Mutations in a minibinder designed against a staphylococcal DegT/DnrJ/EryC1/StrS family aminotransferase

The starting design was a 76-residue, three-helix minibinder modelled against a DegT/DnrJ/EryC1/StrS family aminotransferase from Staphylococcus. All structures and effects on binding described here came from computation, and none was measured.

Target sequence: MQQNRMDDLRASLGISQFKNMKRNKIHRKNLVNKYRELLLGYKEITIPFLTNNTDSSNYIFVIFVKNPILKEKMITDLRNEKIQTSFHYTPLHKFSYYKSKNLLPIVEEVSKGLVTLPLHNRLSINDVKRVCTIISKSIQEWREQ

Starting binder sequence: DDDDDDDDDDEIILIRLLAQAIIMAYMPDPDIKIEAINTLKELIKETDNEEIKEILKELLEVMKEMLEDFLEENNQ

Structure prediction before any mutation:
Amino acid sequence: MQQNRMDDLRASLGISQFKNMKRNKIHRKNLVNKYRELLLGYKEITIPFLTNNTDSSNYIFVIFVKNPILKEKMITDLRNEKIQTSFHYTPLHKFSYYKSKNLLPIVEEVSKGLVTLPLHNRLSINDVKRVCTIISKSIQEWREQ
Amino acid sequence: DDDDDDDDDDEIILIRLLAQAIIMAYMPDPDIKIEAINTLKELIKETDNEEIKEILKELLEVMKEMLEDFLEENNQ
């Protein structure tokens, strides 16, 4: 690529990204607030992020589900409604690399319970309500067993 | 009656901080990593449990090293 064209393209992308960043941050904040409102109070799940709503803390929404049977039910129920949960196994090798002798067992345990819920710019408030309704039903059905 | 809440509160704090550290490892944005580190520092000051504090301090050092390595890799 020619260097002059890359400099022009980078400048144009920077201006466009600044405008999109402001709109997207407000939207993500609204989505995160709705997730918290609808999911707060279920003792079967923990919402790991602090309650502050700074722009940077609104990139991802994660819950922790301690009971592995309930976690698998939630993932299955969400998948049956075509909702992808983007959980990944944790980068345990990174913690082992950086000095994690006391942390590694704890990271393994916590990572097994993490579920990443959808959070992206095209998601709507109604999509969040739908995700949370499925999660609520999964919990209620699990409690009744 | 429900005075066993101390273990639940400590577990919730640890889960929140480990999730932040895990996310920091994935995020390709150094400003997000710095803000996550600063949030961890504030929580360490607010946590009363000494065992949890030591775990959080170890986590903080790992997160700082991850940030330093990320910055070196992306300044090449």

Binder helix 1 made most of the contacts, touching the target's Thr46–Phe49 loop and a largely nonpolar surface that included Phe64, Pro91, Phe95, Ile106 and Val110. Helix 2 lay near target Thr54, Ser56 and Tyr59, while helix 3 covered target Phe95, Tyr98 and Leu103. Each mutant was built from, and compared with, the current lead, initially the starting design. Mutated positions always belong to the binder.

In Ile12Glu + Leu18Ala, the original Ile12 had packed against target Thr46, and Leu18 against target Ile106 and Val110. The mutant scored level with the starting design and was not kept. Glu12 only grazed Thr46, and Ala18 retained Val110 alone. Binder Ile22 gained contact with target Leu114, which may have offset some of the lost packing.

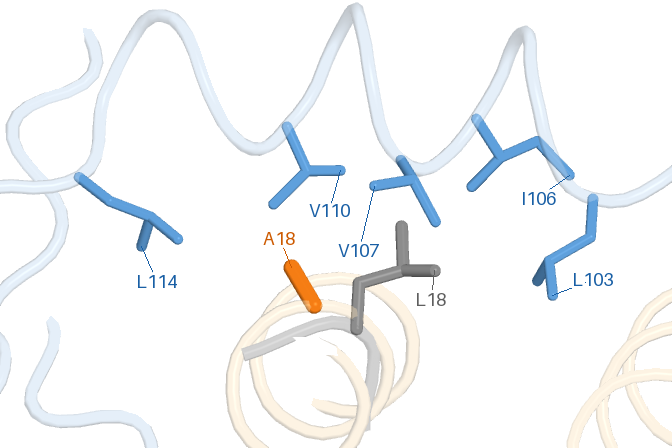
Leu18Ala near target Ile106, Val107 and Val110, with the old side chain in gray, the new one in orange and target residues in blue. Dashes in these pictures mark polar contacts in a single prediction; the text counts only contacts that most of the models share.

Ile15Tyr + Glu58Ala replaced an isoleucine resting on target Thr46, Pro48 and Phe64, and a glutamate that touched target Leu103 and hydrogen-bonded to the Asn102 backbone. No change in affinity was expected. Tyr15 turned toward target Phe64, Lys66, Ile106 and Val110 and hydrogen-bonded to Glu109, while Ala58 hardly reached Leu103. Gains and losses may have balanced.

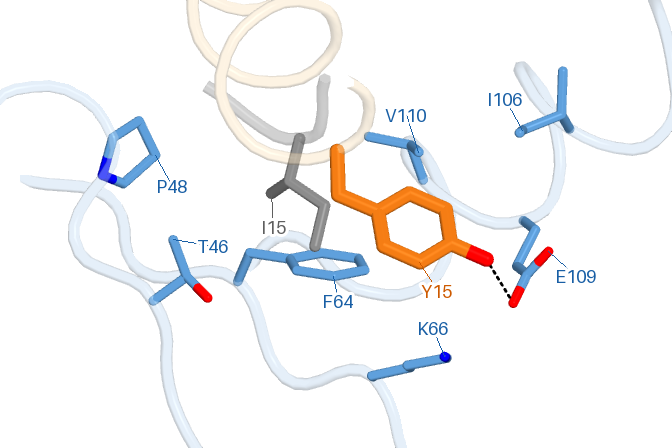
Ile15Tyr among target Phe64, Lys66, Ile106, Glu109 and Val110.

Glu35Phe + Glu65Asn altered Glu35, hydrogen-bonded to target Thr54 and Ser56, and Glu65, which lay against target Tyr98. This pair also scored about the same as the starting design. Phe35 packed on target Asn53, and Asn65 stayed on Tyr98, suggesting that the original hydrogen bonds contributed little in this pose.

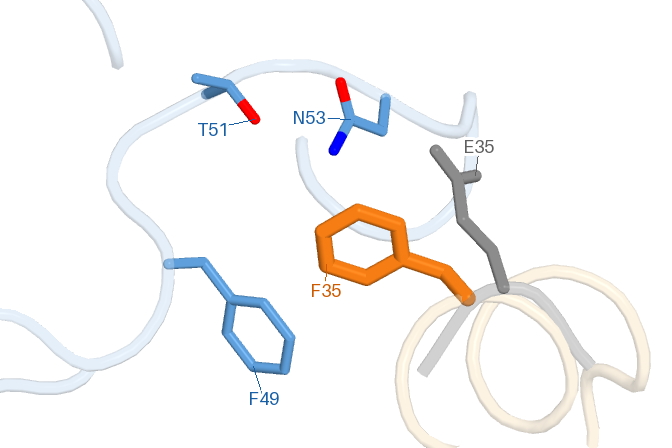
Glu35Phe near target Phe49, Thr51 and Asn53, with the old binder superimposed on the new pose.

Leu18Ile + Ala25Leu changed the leucine on target Ile106 and Val110, together with an alanine that scarcely reached target Pro91 and Lys94. The mutant scored above the starting design and became the current lead. Ile18 added target Val107 to its partners, and Leu25 packed against Pro91, Lys94 and Phe95. Fuller coverage of this nonpolar surface probably helped, although the two mutations were not separated.

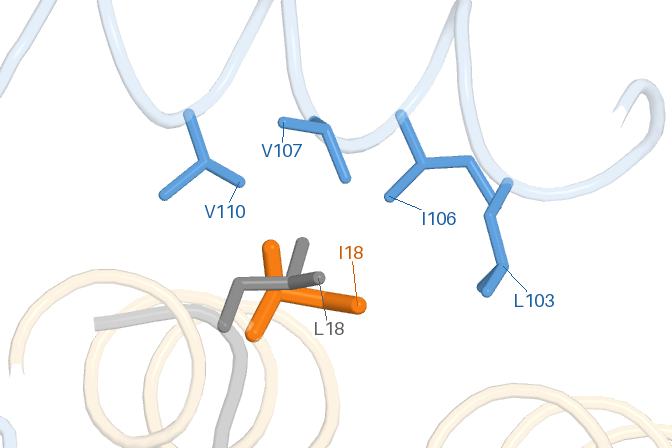
Leu18Ile beside target Leu103, Ile106, Val107 and Val110.

Ile18Val + Ile22Phe involved Ile18, on target Ile106, Val107 and Val110, and Ile22, which in this lead sat among target Phe87, Pro91, Val107, Val110, Ser111 and Leu114. Predicted affinity was essentially unchanged. Val18 exchanged Ile106 for Leu114, and Phe22 kept only Leu114. The contacts did not explain why so much lost packing was tolerated, though both side chains remained hydrophobic.

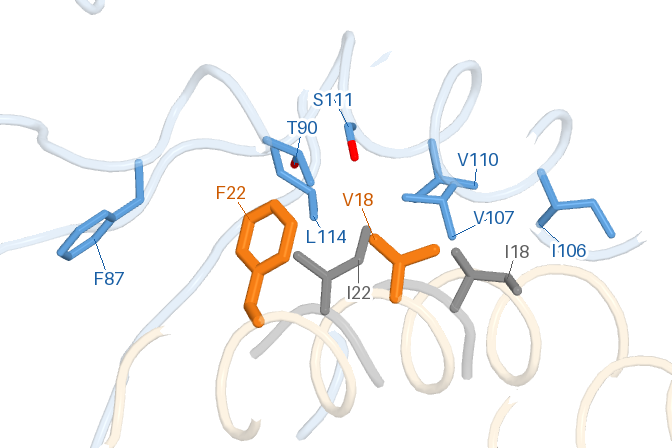
Ile22Phe and Ile18Val with target Phe87, Val107, Val110 and Leu114.

Pro28Lys + Glu58Asp removed a loop proline lying on target Tyr59 and shortened a glutamate that hydrogen-bonded to target Ser100 and Asn102 and touched Leu103. The result was on a par with the current lead. Lys28 found no stable partner, and Asp58 only brushed Asn102 and Leu103, so neither original set of contacts appeared essential.

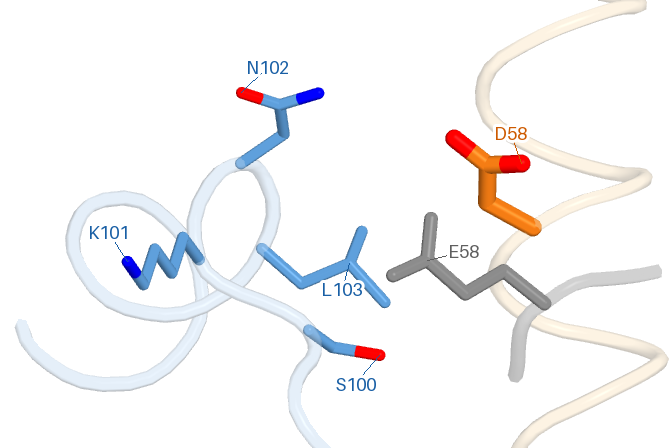
Glu58Asp next to target Ser100, Asn102 and Leu103.

In Glu35Met + Glu65Ile, Glu35 had touched target Thr54 and hydrogen-bonded to the backbone of Asp55, close to that residue's negative charge; Glu65 had rested on target Tyr98. The mutant scored neither above nor below the current lead. Met35 remained on Thr54 and Ile65 on Tyr98. Relief of charge repulsion may have compensated for the lost hydrogen bond.

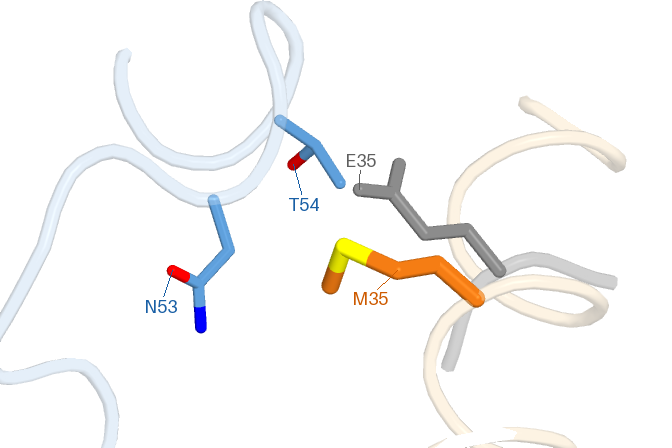
Glu35Met near target Asn53 and Thr54, with the old binder superimposed on the new pose.

Ile22Ala + Met27Gln substituted the isoleucine in the target pocket around Pro91, Val107 and Leu114, and a methionine on target Ser56 and Tyr59. The pair was expected to reduce affinity and was discarded. Ala22 had no lasting target contact, whereas Gln27 still touched Tyr59. An underfilled hydrophobic pocket was a likely cause, though Gln27 may have contributed.

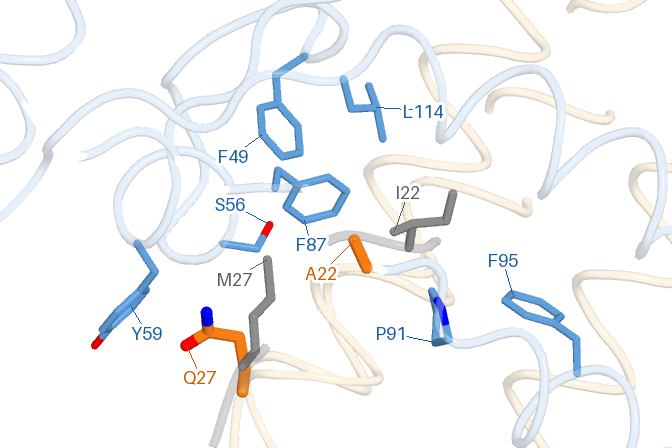
Ile22Ala and Met27Gln with target Ser56, Tyr59, Phe87, Pro91 and Leu114.

Ile22Asp + Glu58Asn changed the same pocket residue along with the glutamate bonded to target Ser100 and Asn102. It scored far below the current lead, and the complex could not be modelled with confidence. Since position 58 had tolerated alanine and aspartate, Asp22 was the likelier cause: burying a carboxylate among nonpolar groups strips away its water without supplying new partners.

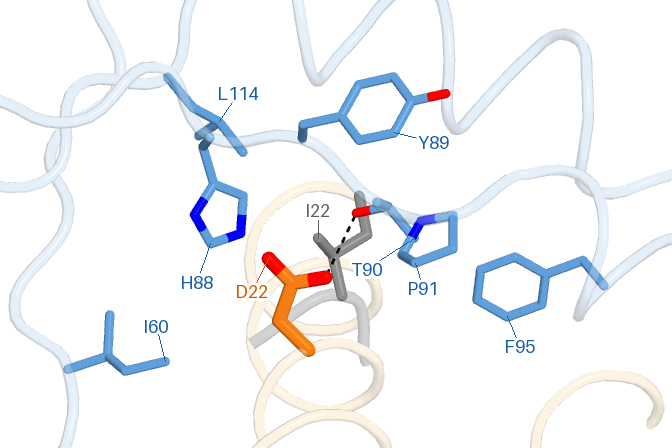
Ile22Asp near target Ile60, Pro91, Phe95 and Leu114.

Tyr26Val + Ile32Tyr replaced a tyrosine on target Phe87 and Pro91 and an isoleucine on target Ser56. The computed effect on affinity was negligible. Val26 packed against target Tyr89, and Tyr32 covered both Ser56 and Tyr59. Both positions kept some packing, which perhaps allowed one to shrink as the other grew.

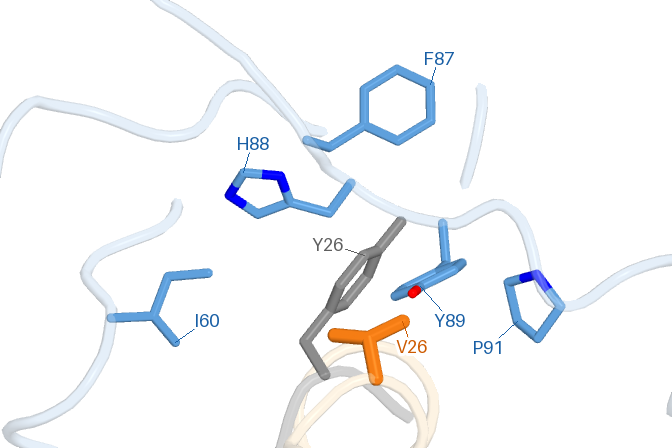
Tyr26Val among target Ile60, Phe87, Tyr89 and Pro91.

Glu11Pro + Glu58Phe removed a salt bridge to target Lys66 and the hydrogen bonds to target Ser100 and Asn102. The mutant roughly matched the current lead, which was retained. The binder shifted on the target, with Pro11 making no steady contact and Phe58 meeting target Leu92. These polar interactions seemed dispensable, although the altered pose complicated the comparison.

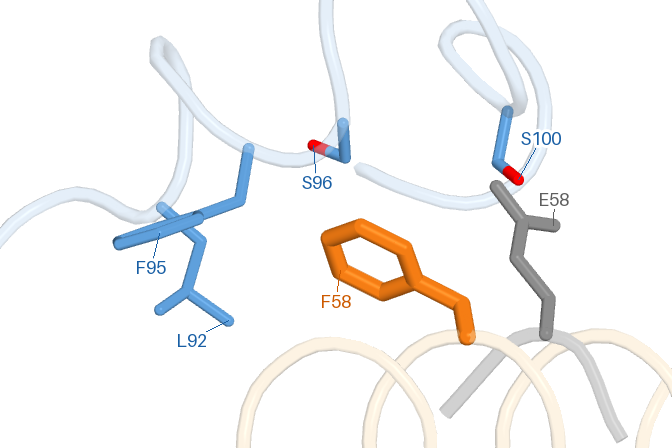
Glu58Phe near target Leu92, Phe95 and Ser100, with the old binder superimposed on the new pose.

Arg16Lys + Gln20Asp concerned residues facing the target's Thr46–Leu50 loop. Arg16 had packed on Thr46, Pro48 and Leu50 and hydrogen-bonded to the Ile47 backbone, while Gln20 had touched Pro48 and Phe49 and bonded to the Pro48 backbone. The mutant scored far above the current lead and replaced it. Lys16 lay along target Thr46 through Phe49, and Asp20 hydrogen-bonded to the backbone at Phe49 and Leu50. Binder Ile13 and Leu17 also gained target Phe49, and binder Ile23 moved onto Leu50. A short carboxylate suits exposed backbone NH groups and may have seated the loop against these nonpolar residues, but neither mutation was tested alone.

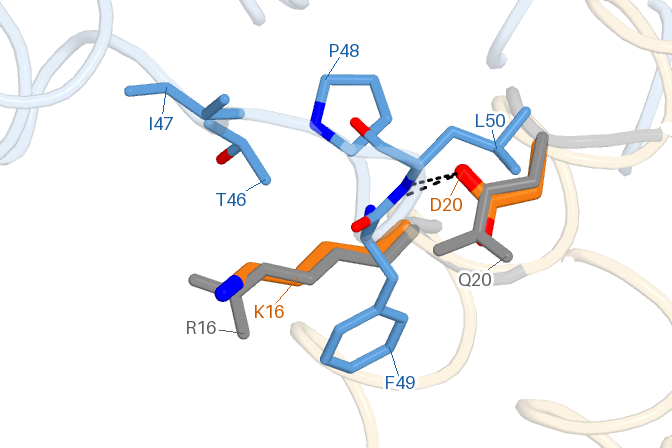
Arg16Lys and Gln20Asp along target Thr46, Ile47, Pro48, Phe49 and Leu50.

Lys16Glu + Met66Phe reversed the charge of the lysine on that loop and replaced a methionine on target Phe95 and Tyr98. A large reduction in affinity was expected. Glu16 lost target Ile47, and binder Ile13 lost Phe49, while Phe66 kept the methionine's partners and added target Lys94. These modest differences did not account for the size of the drop. Another negative charge near binder Asp20, or crowding by the rigid ring, could have been responsible.

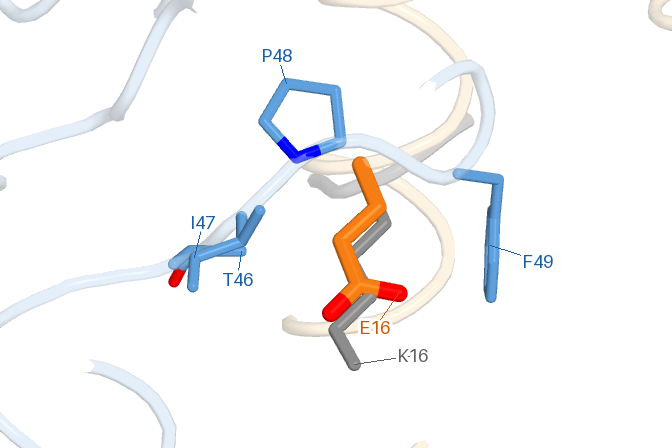
Lys16Glu beside target Thr46, Ile47, Pro48 and Phe49.

In Glu35Lys + Leu59Ser, Glu35 had by now come to pack on target Leu50 and hydrogen-bond to the side chain and backbone of Thr51; Leu59 had touched target Leu103. The mutant scored far below the current lead and yielded no reliable binding pose. Position 35 had accepted uncharged residues in earlier leads, but lysine could not accept the newer hydrogen bonds. Serine at 59 may also have weakened hydrophobic packing or the helix itself, so the cause remained open.

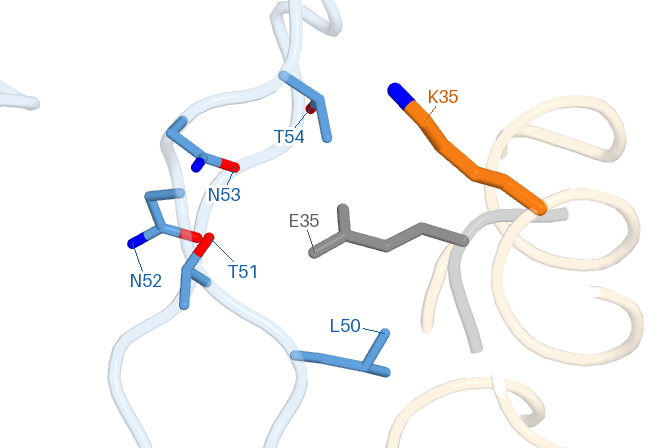
Glu35Lys near target Leu50, Thr51, Asn53 and Thr54.

Ala19Met + Ile22Leu changed an alanine touching only target Pro48 and the isoleucine then on target Pro91, Val107, Ser111 and Leu114. This pair was expected to enhance affinity and was adopted as the current lead. Met19 reached past target Thr46, Ile47 and Pro48 to Val62, Ile63, Phe64 and Leu114, while Leu22 retained Pro91 and Val107. The flexible methionine appeared to fill a hydrophobic recess floored by target strands, a plausible but unisolated source of the gain.

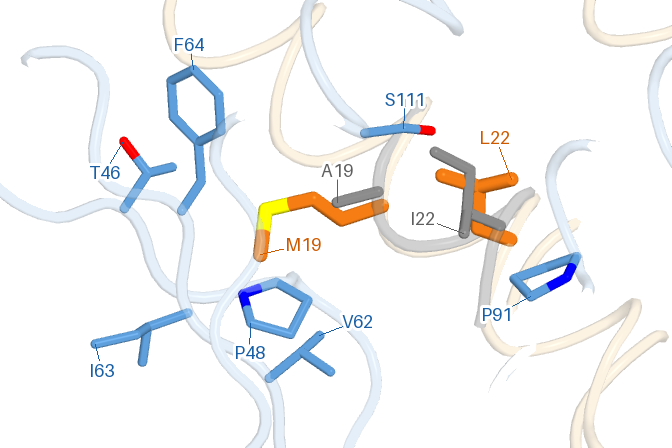
Ile22Leu and Ala19Met with target Pro48, Val62, Ile63, Phe64 and Pro91.

Ala36Thr + Leu71Lys replaced an alanine against target Leu50 and a leucine with no steady target contact. It scored below the current lead. Thr36 barely reached Leu50, Lys71 remained clear of the target, and binder Glu35 lost its Leu50 packing and its bond to the Thr51 backbone. A branched residue less suited to a helix may have disturbed this close fit, though an effect of Lys71 on the binder's fold was also possible.

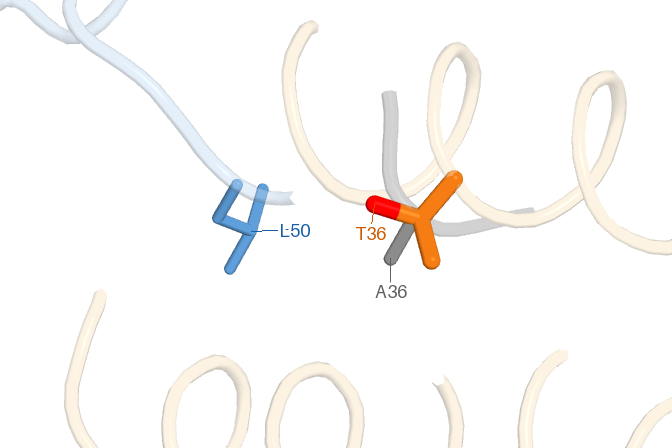
Ala36Thr next to target Leu50.

Ile15Met + Leu22Trp altered Ile15, on target Thr46, Phe64 and Val110, and Leu22, on target Pro91 and Val107. Predicted affinity fell sharply. Met15 kept only Phe64, whereas Trp22 spread across target Thr90, Pro91, Leu92, Val107, Ser111 and Leu114. Binder Glu11 lost its salt bridge, and Glu35 its bond to the target Thr51 backbone. Although phenylalanine had been tolerated at 22 in an earlier lead, the larger indole may have been too bulky with Met19 nearby; reduced packing at 15 could have added to the loss.

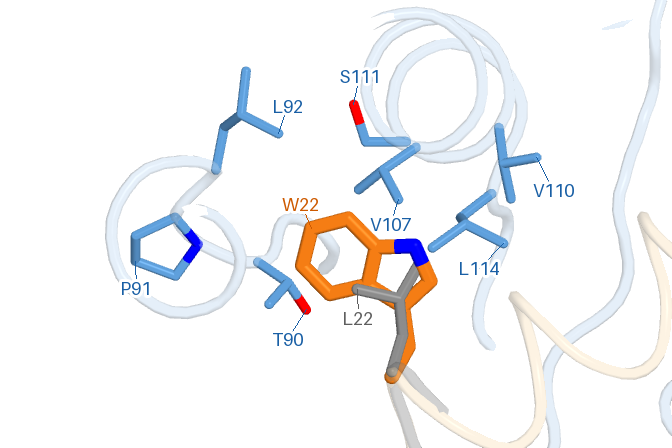
Leu22Trp among target Thr90, Pro91, Leu92, Val107 and Leu114.

Glu11Met + Glu65Gln neutralized the glutamate paired with target Lys66 and the one lying on target Tyr98. The mutant scored much like the current lead and was not carried forward. Met11 had no stable partner, and Gln65 stayed on Tyr98. As with the earlier substitutions at these sites, neither charge seemed necessary.

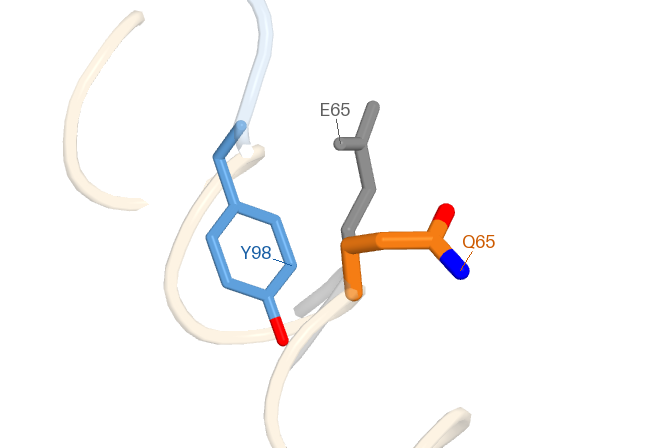
Glu65Gln beside target Tyr98.

Ile32Gly + Thr39Leu changed an isoleucine packed on target Leu50, Thr54 and Tyr59 and a threonine on target Phe49. The mutations were expected to reduce affinity. Gly32 only skimmed Leu50, and binder Met27 lost target Asn58 and Tyr59, while Leu39 kept Phe49. Glycine probably cost both packing and helix stability, whereas tyrosine at 32 had earlier preserved packing; a contribution from Leu39 was not excluded.

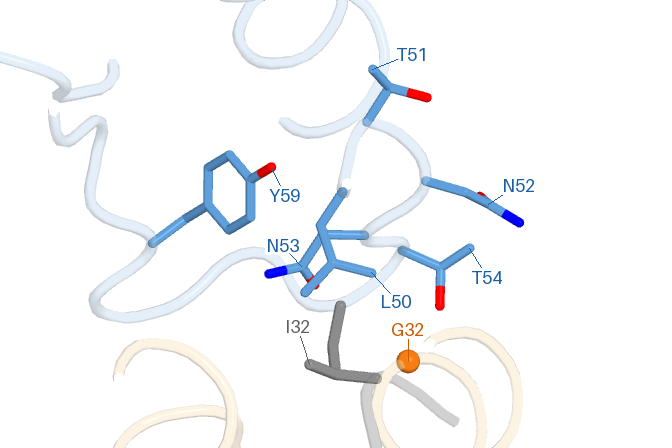
Ile32Gly near target Leu50, Thr54 and Tyr59.

The best design overall carried Arg16Lys + Leu18Ile + Ala19Met + Gln20Asp + Ile22Leu + Ala25Leu, all in helix 1. It scored far above the starting design, and its interface was predicted with confidence.

Final binder sequence: DDDDDDDDDDEIILIKLIMDALIMLYMPDPDIKIEAINTLKELIKETDNEEIKEILKELLEVMKEMLEDFLEENNQ

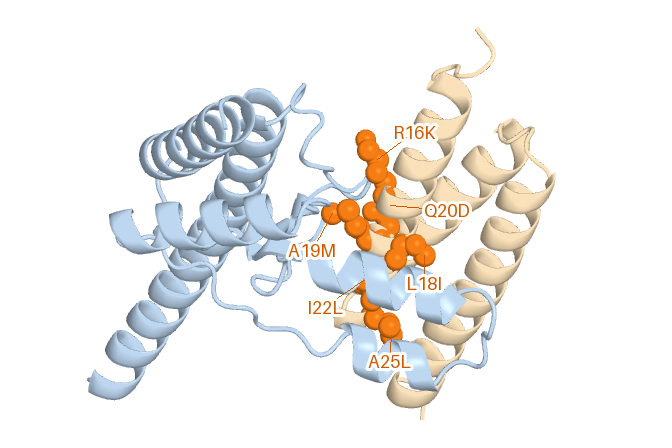
The final complex, with the target in pale blue, the binder in pale orange and side chains that differ from the start as orange spheres.

Because mutations came in pairs, preferences at single positions remained inferences. The predictions favored a hydrophobic face on binder helix 1: a long, flexible side chain at 19 reaching target Val62 and Phe64, a medium-sized nonpolar residue at 22 near target Pro91 and Val107, and aliphatic residues at 18 and 25 covering target Val110 and Phe95. At the target's Thr46–Leu50 loop, they favored Lys16 together with Asp20 bonded to the backbone, backed on helix 2 by a substantial side chain at 32, alanine at 36 and Glu35 facing target Thr51. Binder positions 11, 58 and 65 accepted varied chemistry. The predictions argued against alanine, aspartate or tryptophan at 22, glycine at 32, and the combinations Lys16Glu + Met66Phe, Glu35Lys + Leu59Ser and Ala36Thr + Leu71Lys.